Designing a minibinder for a Kribbella solani oxidoreductase

The binder covers an exposed strand edge and a neighbouring, largely hydrophobic patch of helices and loops on its target, an LLM class flavin-dependent oxidoreductase from Kribbella solani. All structures and binding changes here are computed, not measured in a laboratory.

Target sequence: MSSRPVELTHLSTTLVGKDHRAVEQLVQGLRPRNANPATYAAAVNAGTVDDQIRRFRELSEAGVAEVMISLPDLETLDSVAEVISAFRM

Starting binder, 71 residues: HLPERFSVQIMLKGPVPSKKVTKKQLKNYLSPKDYKDAMKVVNKLIKVTGSEEGIRIFLDKKSNTFRVDVQ

Structure prediction before any mutation:
Amino acid sequence: MSSRPVELTHLSTTLVGKDHRAVEQLVQGLRPRNANPATYAAAVNAGTVDDQIRRFRELSEAGVAEVMISLPDLETLDSVAEVISAFRM
Amino acid sequence: HLPERFSVQIMLKGPVPSKKVTKKQLKNYLSPKDYKDAMKVVNKLIKVTGSEEGIRIFLDKKSNTFRVDVQ
């Protein structure tokens, strides 16, 4: 164990849309009524496909070996698949 | 320079056991609605990877989630 790198796992809710307008619509549609919009968007890591690729690349550079994506909505599944496809499996 | 593994999880509406399951077994543990949602995730991830070989499926009672690990 000490001779192997420690594998870091990152779990986050990931709200991904194909572009900024789609992300804005997703945030509006999913945000609880009593939640601050900016706070909610940050909590679910709202971003475009490109934003998420950049975010996950930065996590990998920081030593994260596994990314666990919690989907708040299946509407975003195609966009999540696109993000994952950018990282060879 | 890239993450090596991804997992995708969703919250389920109905209760589930904590169990590693096969794709064929999902129907046994999930409501029709949850099964439809879970299979969308499984099938999409198989398409992304091109193979079922790296796919592992877990149900978790405590968090009431469905998770697919992809290698």

The binder's first strand pairs with the target's backbone from Ala65 to Leu71, while its second helix lies against target residues between Leu74 and Ser85. Each variant mutates the working design, the best binder so far, and is compared with it.

Q: Binder Val70 and Gln71 have no steady target contacts. Does mutating Val70 to Ile and Gln71 to Tyr represent an improvement in predicted binding?

A: No, it is about the same, and neither mutation is kept. Ile70 meets target Ile84 and Tyr71 forms a backbone hydrogen bond with target Arg88, but binder Val48 loses Ile84, perhaps offsetting the gains.

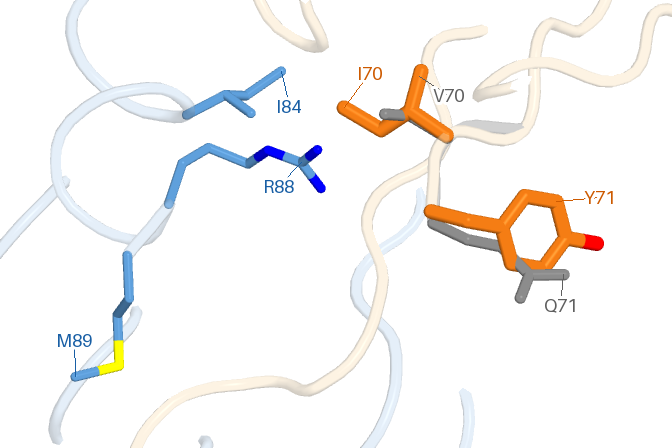
Val70 to Ile and Gln71 to Tyr, with old side chains gray, new ones orange, and target Ile84, Arg88 and Met89 blue. Dashes in these pictures mark polar contacts in a single prediction; the discussion ignores those that don't recur across predictions.

Q: Binder Gln9 pairs with target Ile69 and Leu71, while binder Lys44 touches target Leu77 and Ala81 and forms a salt bridge with Asp78. Might Gln9 to Tyr with Lys44 to Tyr be expected to bind more poorly?

A: Yes, much poorer binding is expected. Tyr9 keeps the pairing and reaches target Leu11. Tyr44 keeps its neighbours without the salt bridge. The contacts do not clearly explain so large a drop.

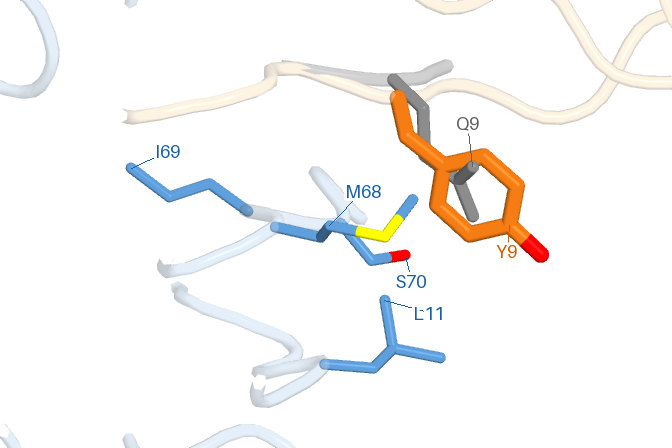
Gln9 to Tyr beside target Leu11, Met68, Ile69 and Ser70.

Q: Binder Val48 rests against target Ala81, Ile84 and Ser85, and binder Arg67 against target Met68. Does Val48 to Arg with Arg67 to Lys improve predicted binding?

A: No, it makes it far worse, and the binder cannot be placed reliably. A long, charged arginine may fit badly on the compact, mostly nonpolar patch that valine covers.

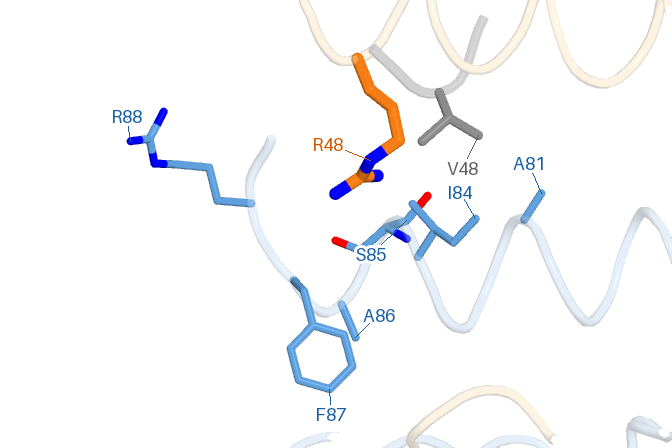
Val48 to Arg, overlaid on the working design's pose, with target Ala81 and Ile84 through Arg88.

Q: Binder Pro3 touches target Ser60, Val67 and Phe87, and binder Lys44 bridges to target Asp78. Are Pro3 to Ile and Lys44 to Ile likely to make the binder stickier?

A: Yes, it is predicted to be stickier, and both mutations carry forward. Ile3 additionally reaches target Phe56, while Ile44 lies against target Leu77, Asp78 and Ala81. Better hydrophobic packing at either site may outweigh the salt bridges lost at binder positions 44 and 5.

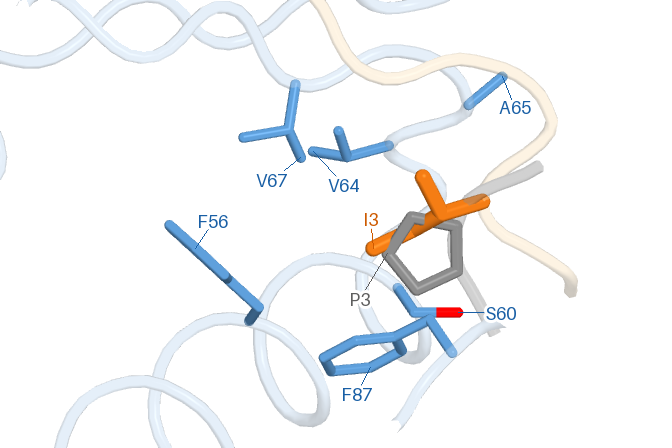
Pro3 to Ile among target Phe56, Ser60, Val67 and Phe87.

Q: Binder Arg5 pairs with target Ala65 and Val67 and now forms a salt bridge with Glu66; binder Asp69 has no steady contact. Does Arg5 to Lys with Asp69 to Ser represent an improvement?

A: Yes, binding is predicted to improve, and both enter the working design. Lys5 keeps the pairing without the salt bridge, and Ser69 grazes target Glu66. Removing a negative charge near that glutamate may ease repulsion.

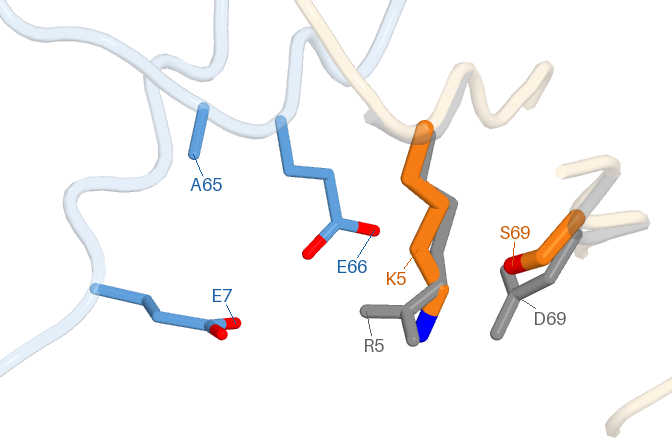
Arg5 to Lys and Asp69 to Ser near target Glu7, Ala65 and Glu66.

Q: Binder Lys5, Val41 and Thr49 touch target Glu66, Leu77 and Arg88 respectively; binder Ile55 has no steady contact. Might Lys5 to Arg, Val41 to Ile, Thr49 to Arg and Ile55 to Val be expected to weaken binding?

A: No, better binding is expected, and all four are kept. Arg5 forms salt bridges with target Glu7 and Glu66, and Ile41 spans target Leu74 and Leu77. Arg49 and Val55 make no lasting contact, while binder Phe6 and Val70 gain target Met89. Charge pairing and packing may both contribute.

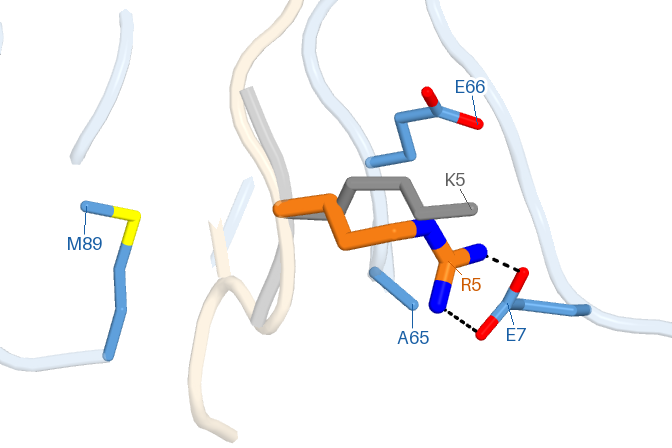
Lys5 to Arg with target Glu7, Ala65, Glu66 and Met89.

Q: Binder Ile3 sits among target Phe56, Ser60, Val67 and Phe87; binder Glu4 pairs with target Ala65, near the like-charged Glu7. Does Ile3 to Leu with Glu4 to Ala improve predicted binding?

A: No, it makes it worse. Ala4 keeps the backbone bond and removes the charge, but Leu3 trades target Phe56 for Val64 and Ala65. Side-chain shape may therefore matter at position 3.

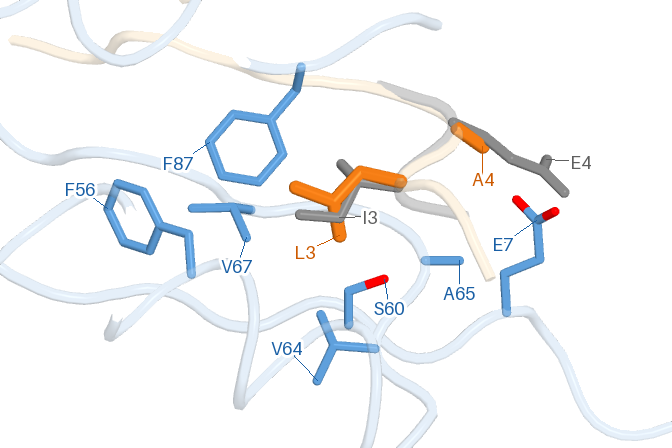
Ile3 to Leu and Glu4 to Ala near target Glu7, Phe56, Val64 and Ala65.

Q: Binder His1 has a backbone hydrogen bond with target Ser60, and binder Phe6 nestles among target Phe56, Val67, Ile84, Phe87 and Met89. Are His1 to Asp and Phe6 to Pro likely to make the binder stickier?

A: No, it is predicted to be far less sticky, with no dependable bound arrangement. Proline removes the aromatic ring and fits strands poorly, so it probably disrupts both packing and pairing.

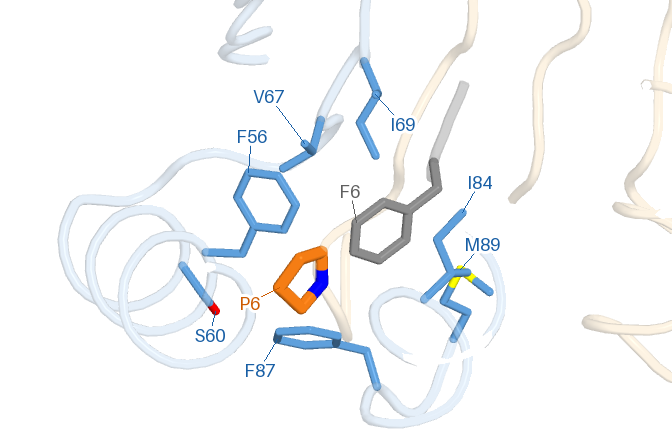
Phe6 to Pro, overlaid on the working design's pose, with target Phe56, Val67, Ile84 and Phe87.

Q: Binder Phe6 fills that hydrophobic pocket, Gln9 pairs with the target strand, and Ser69 and Val70 lie by target Glu66 and Met89 respectively. Do Phe6 to Ile, Gln9 to Pro, Ser69 to Val and Val70 to Tyr represent an improvement?

A: No, a large regression is predicted. Ile6 touches only target Ile69 and Ile84, Tyr70 also meets Ile84, and Val69 has no steady partner. Pro9 touches target Met68 but, lacking an amide hydrogen, cannot preserve the pairing. Lost backbone bonds and an emptier pocket are plausible causes.

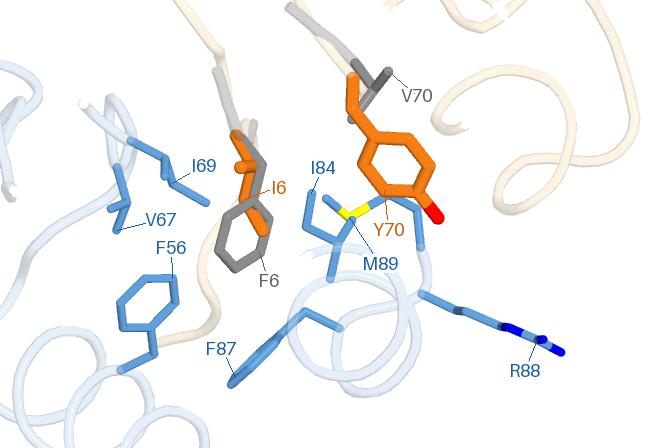
Phe6 to Ile and Val70 to Tyr with target Phe56, Ile69, Ile84 and Met89.

Q: Binder Phe6 occupies the pocket, and binder Ile41 covers target Leu74 and Leu77. Might Phe6 to Leu with Ile41 to Gln be expected to bind more poorly?

A: Yes, far poorer binding is expected. Gln41 loses its hold on the target, while Leu6 pairs with target Leu71 and touches Leu74. This suggests that the strand slips when both hydrophobic anchors change.

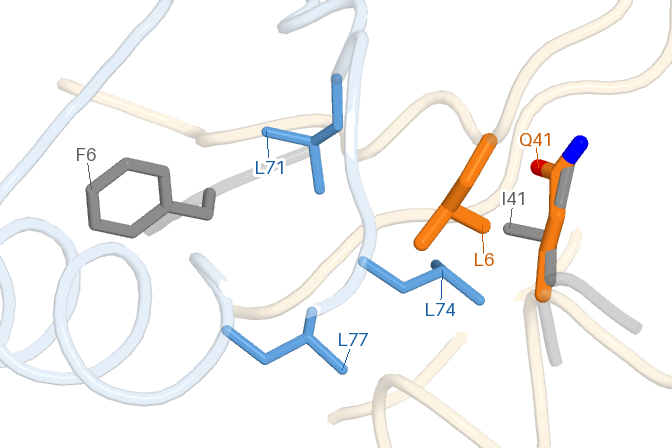
Phe6 to Leu and Ile41 to Gln near target Leu71, Leu74 and Leu77, with the working design overlaid on the variant's pose.

Q: Binder Ile3 contacts target Phe56 and Phe87, while binder Ser69 brushes target Glu66. Does Ile3 to Thr with Ser69 to His improve predicted binding?

A: No, it makes it much worse. His69 gains a hydrogen bond to target Glu66, but Thr3 only skims target Ala65, and binder His1 and Glu4 lose their backbone bonds. The smaller, polar threonine probably fails to secure the opening loop.

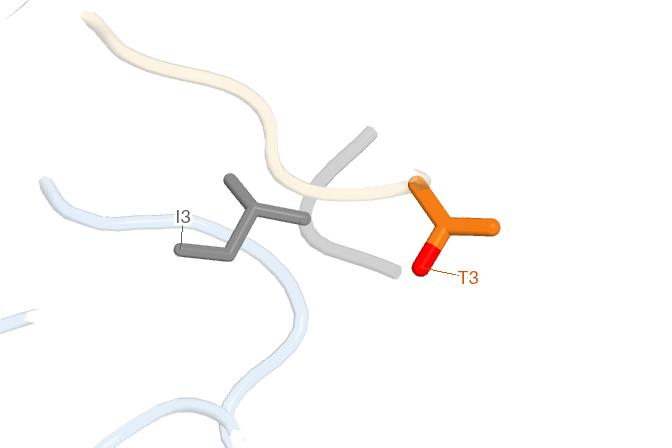
Ile3 to Thr, with the working design overlaid on the variant's pose.

Q: Binder Arg5 bridges target Glu7 and Glu66, next to the pocket-filling Phe6. Are Arg5 to Asn and Phe6 to Met likely to make the binder stickier?

A: No, it is predicted to be much less sticky. The binder shifts, and although Met6 touches a broad patch including target Phe56, Val67 and Phe87, Asn5 loses the salt bridges and backbone pairing. Wider contact apparently cannot replace a well-aligned strand.

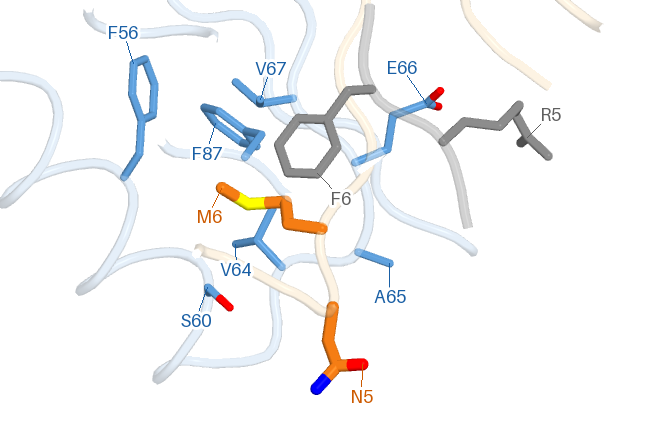
Arg5 to Asn and Phe6 to Met near target Phe56, Glu66 and Phe87, with the working design overlaid on the variant's pose.

Q: Binder Ile3 and Ile41 cover hydrophobic patches, while binder Glu4 and Gln9 bond to the target backbone. Do Ile3 to Gln, Glu4 to Tyr, Gln9 to Leu and Ile41 to Phe represent an improvement?

A: No, a large regression is predicted. The binder sits differently, with Gln3 and Tyr4 disengaged, Leu9 on target Glu66 and Met68, and Phe41 on target Leu77, Val80, Ala81 and Ile84. Losing the loop's anchor may contribute, but no mutation is isolated.

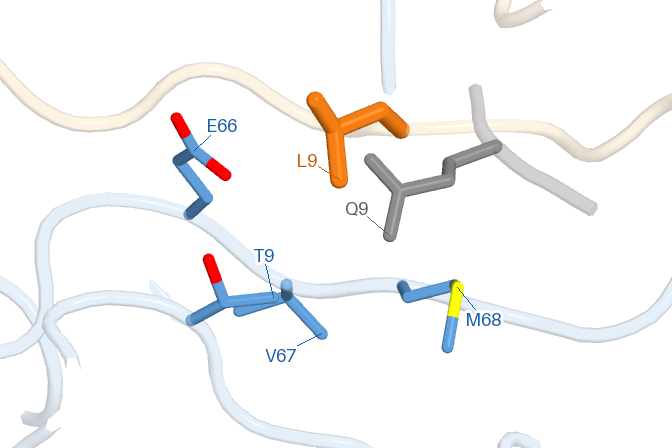
Gln9 to Leu near target Thr9, Glu66, Val67 and Met68, with the working design overlaid on the variant's pose.

Q: Binder His1 bonds to target Ser60, Arg5 bridges the glutamates, Phe6 fills the pocket and Val8 touches target Leu71. Might His1 to Asp, Arg5 to Lys, Phe6 to Ile and Val8 to Phe be expected to weaken binding?

A: Yes, much weaker binding is expected. Asp1 loses the hydrogen bond, Lys5 the salt bridges, and Ile6 its reach to target Phe56, Val67 and Phe87. Phe8 adds target Ile69, Val80 and Ile84, but a ring there seemingly cannot compensate.

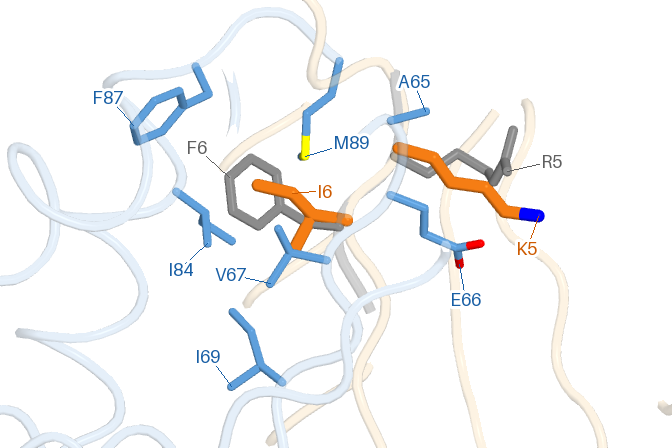
Phe6 to Ile and Arg5 to Lys with target Glu66, Ile69, Ile84 and Phe87.

Q: Binder His1 bonds to target Ser60, and binder Asp37 leans on target Leu74. Does His1 to Asn with Asp37 to Leu improve predicted binding?

A: No, it makes it worse. Both contacts persist, and Asn1 also reaches target Glu61, so the contacts leave this decline unexplained.

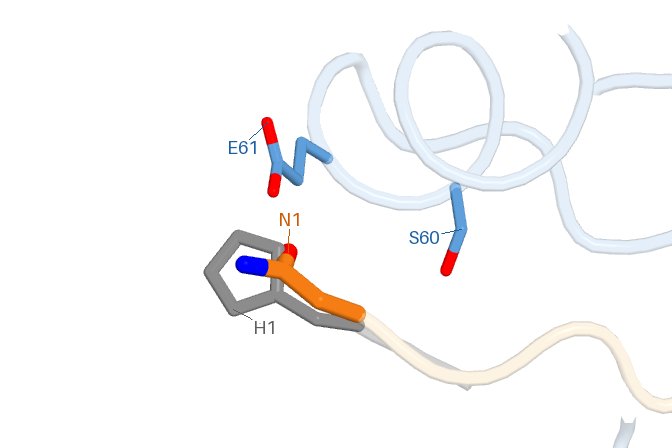
His1 to Asn beside target Ser60 and Glu61.

Q: Binder Leu2 lightly touches target Ser60, Val64 and Ala65, and binder Arg5 bridges the glutamates. Are Leu2 to Met and Arg5 to Lys likely to make the binder stickier?

A: No, predicted binding is about unchanged, and neither is kept. Met2 remains peripheral, while Lys5 retains the backbone pairing without the salt bridges, suggesting that those bridges are dispensable.

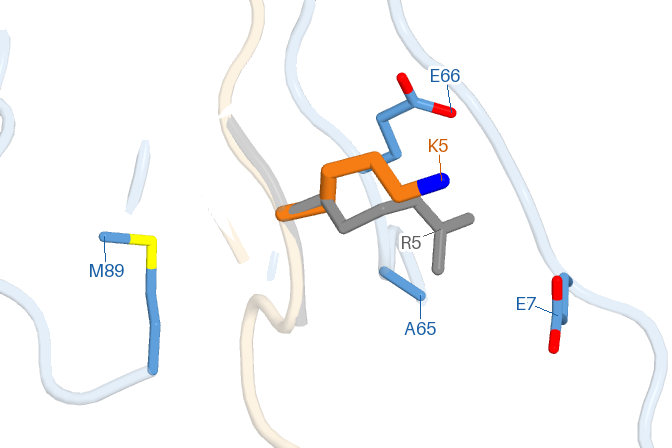
Arg5 to Lys with target Glu7, Ala65, Glu66 and Met89.

The best design is the sixth variant, predicted to bind far better than the start, with a confidently modelled interface. It carries Pro3 to Ile, Val41 to Ile, Lys44 to Ile, Thr49 to Arg, Ile55 to Val and Asp69 to Ser, with Arg5 restored.

Final sequence: HLIERFSVQIMLKGPVPSKKVTKKQLKNYLSPKDYKDAMKIVNILIKVRGSEEGVRIFLDKKSNTFRVSVQ

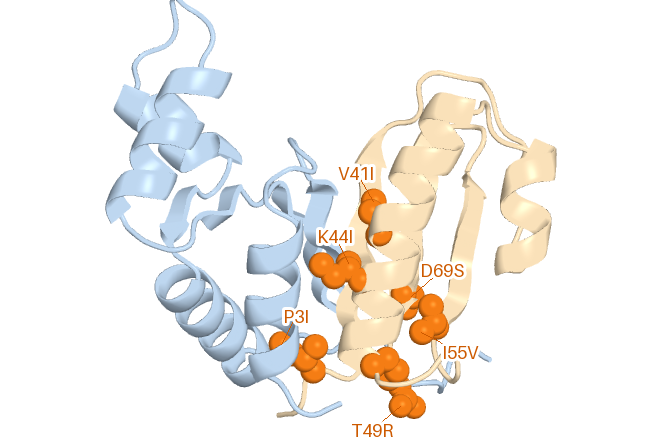
The final complex, with the target pale blue, the binder pale orange and side chains that differ from the start as orange spheres.

The predictions favor a binder whose residues 4 to 9 pair with the target's strand edge, anchored by Ile3 and Phe6 against target Phe56, Val67 and Phe87. On the binder's helix, they favor branched hydrophobic side chains at 41, 44 and 48, covering target Leu74, Leu77, Ala81 and Ile84. Near target Glu66, arginine or lysine suits binder position 5, and a small, neutral serine appears to suit position 69.

They disfavor replacing Phe6, polar residues at position 3, proline in the pairing strand and a bulky charge at 48. Because every variant combines mutations, each of these preferences is an inference.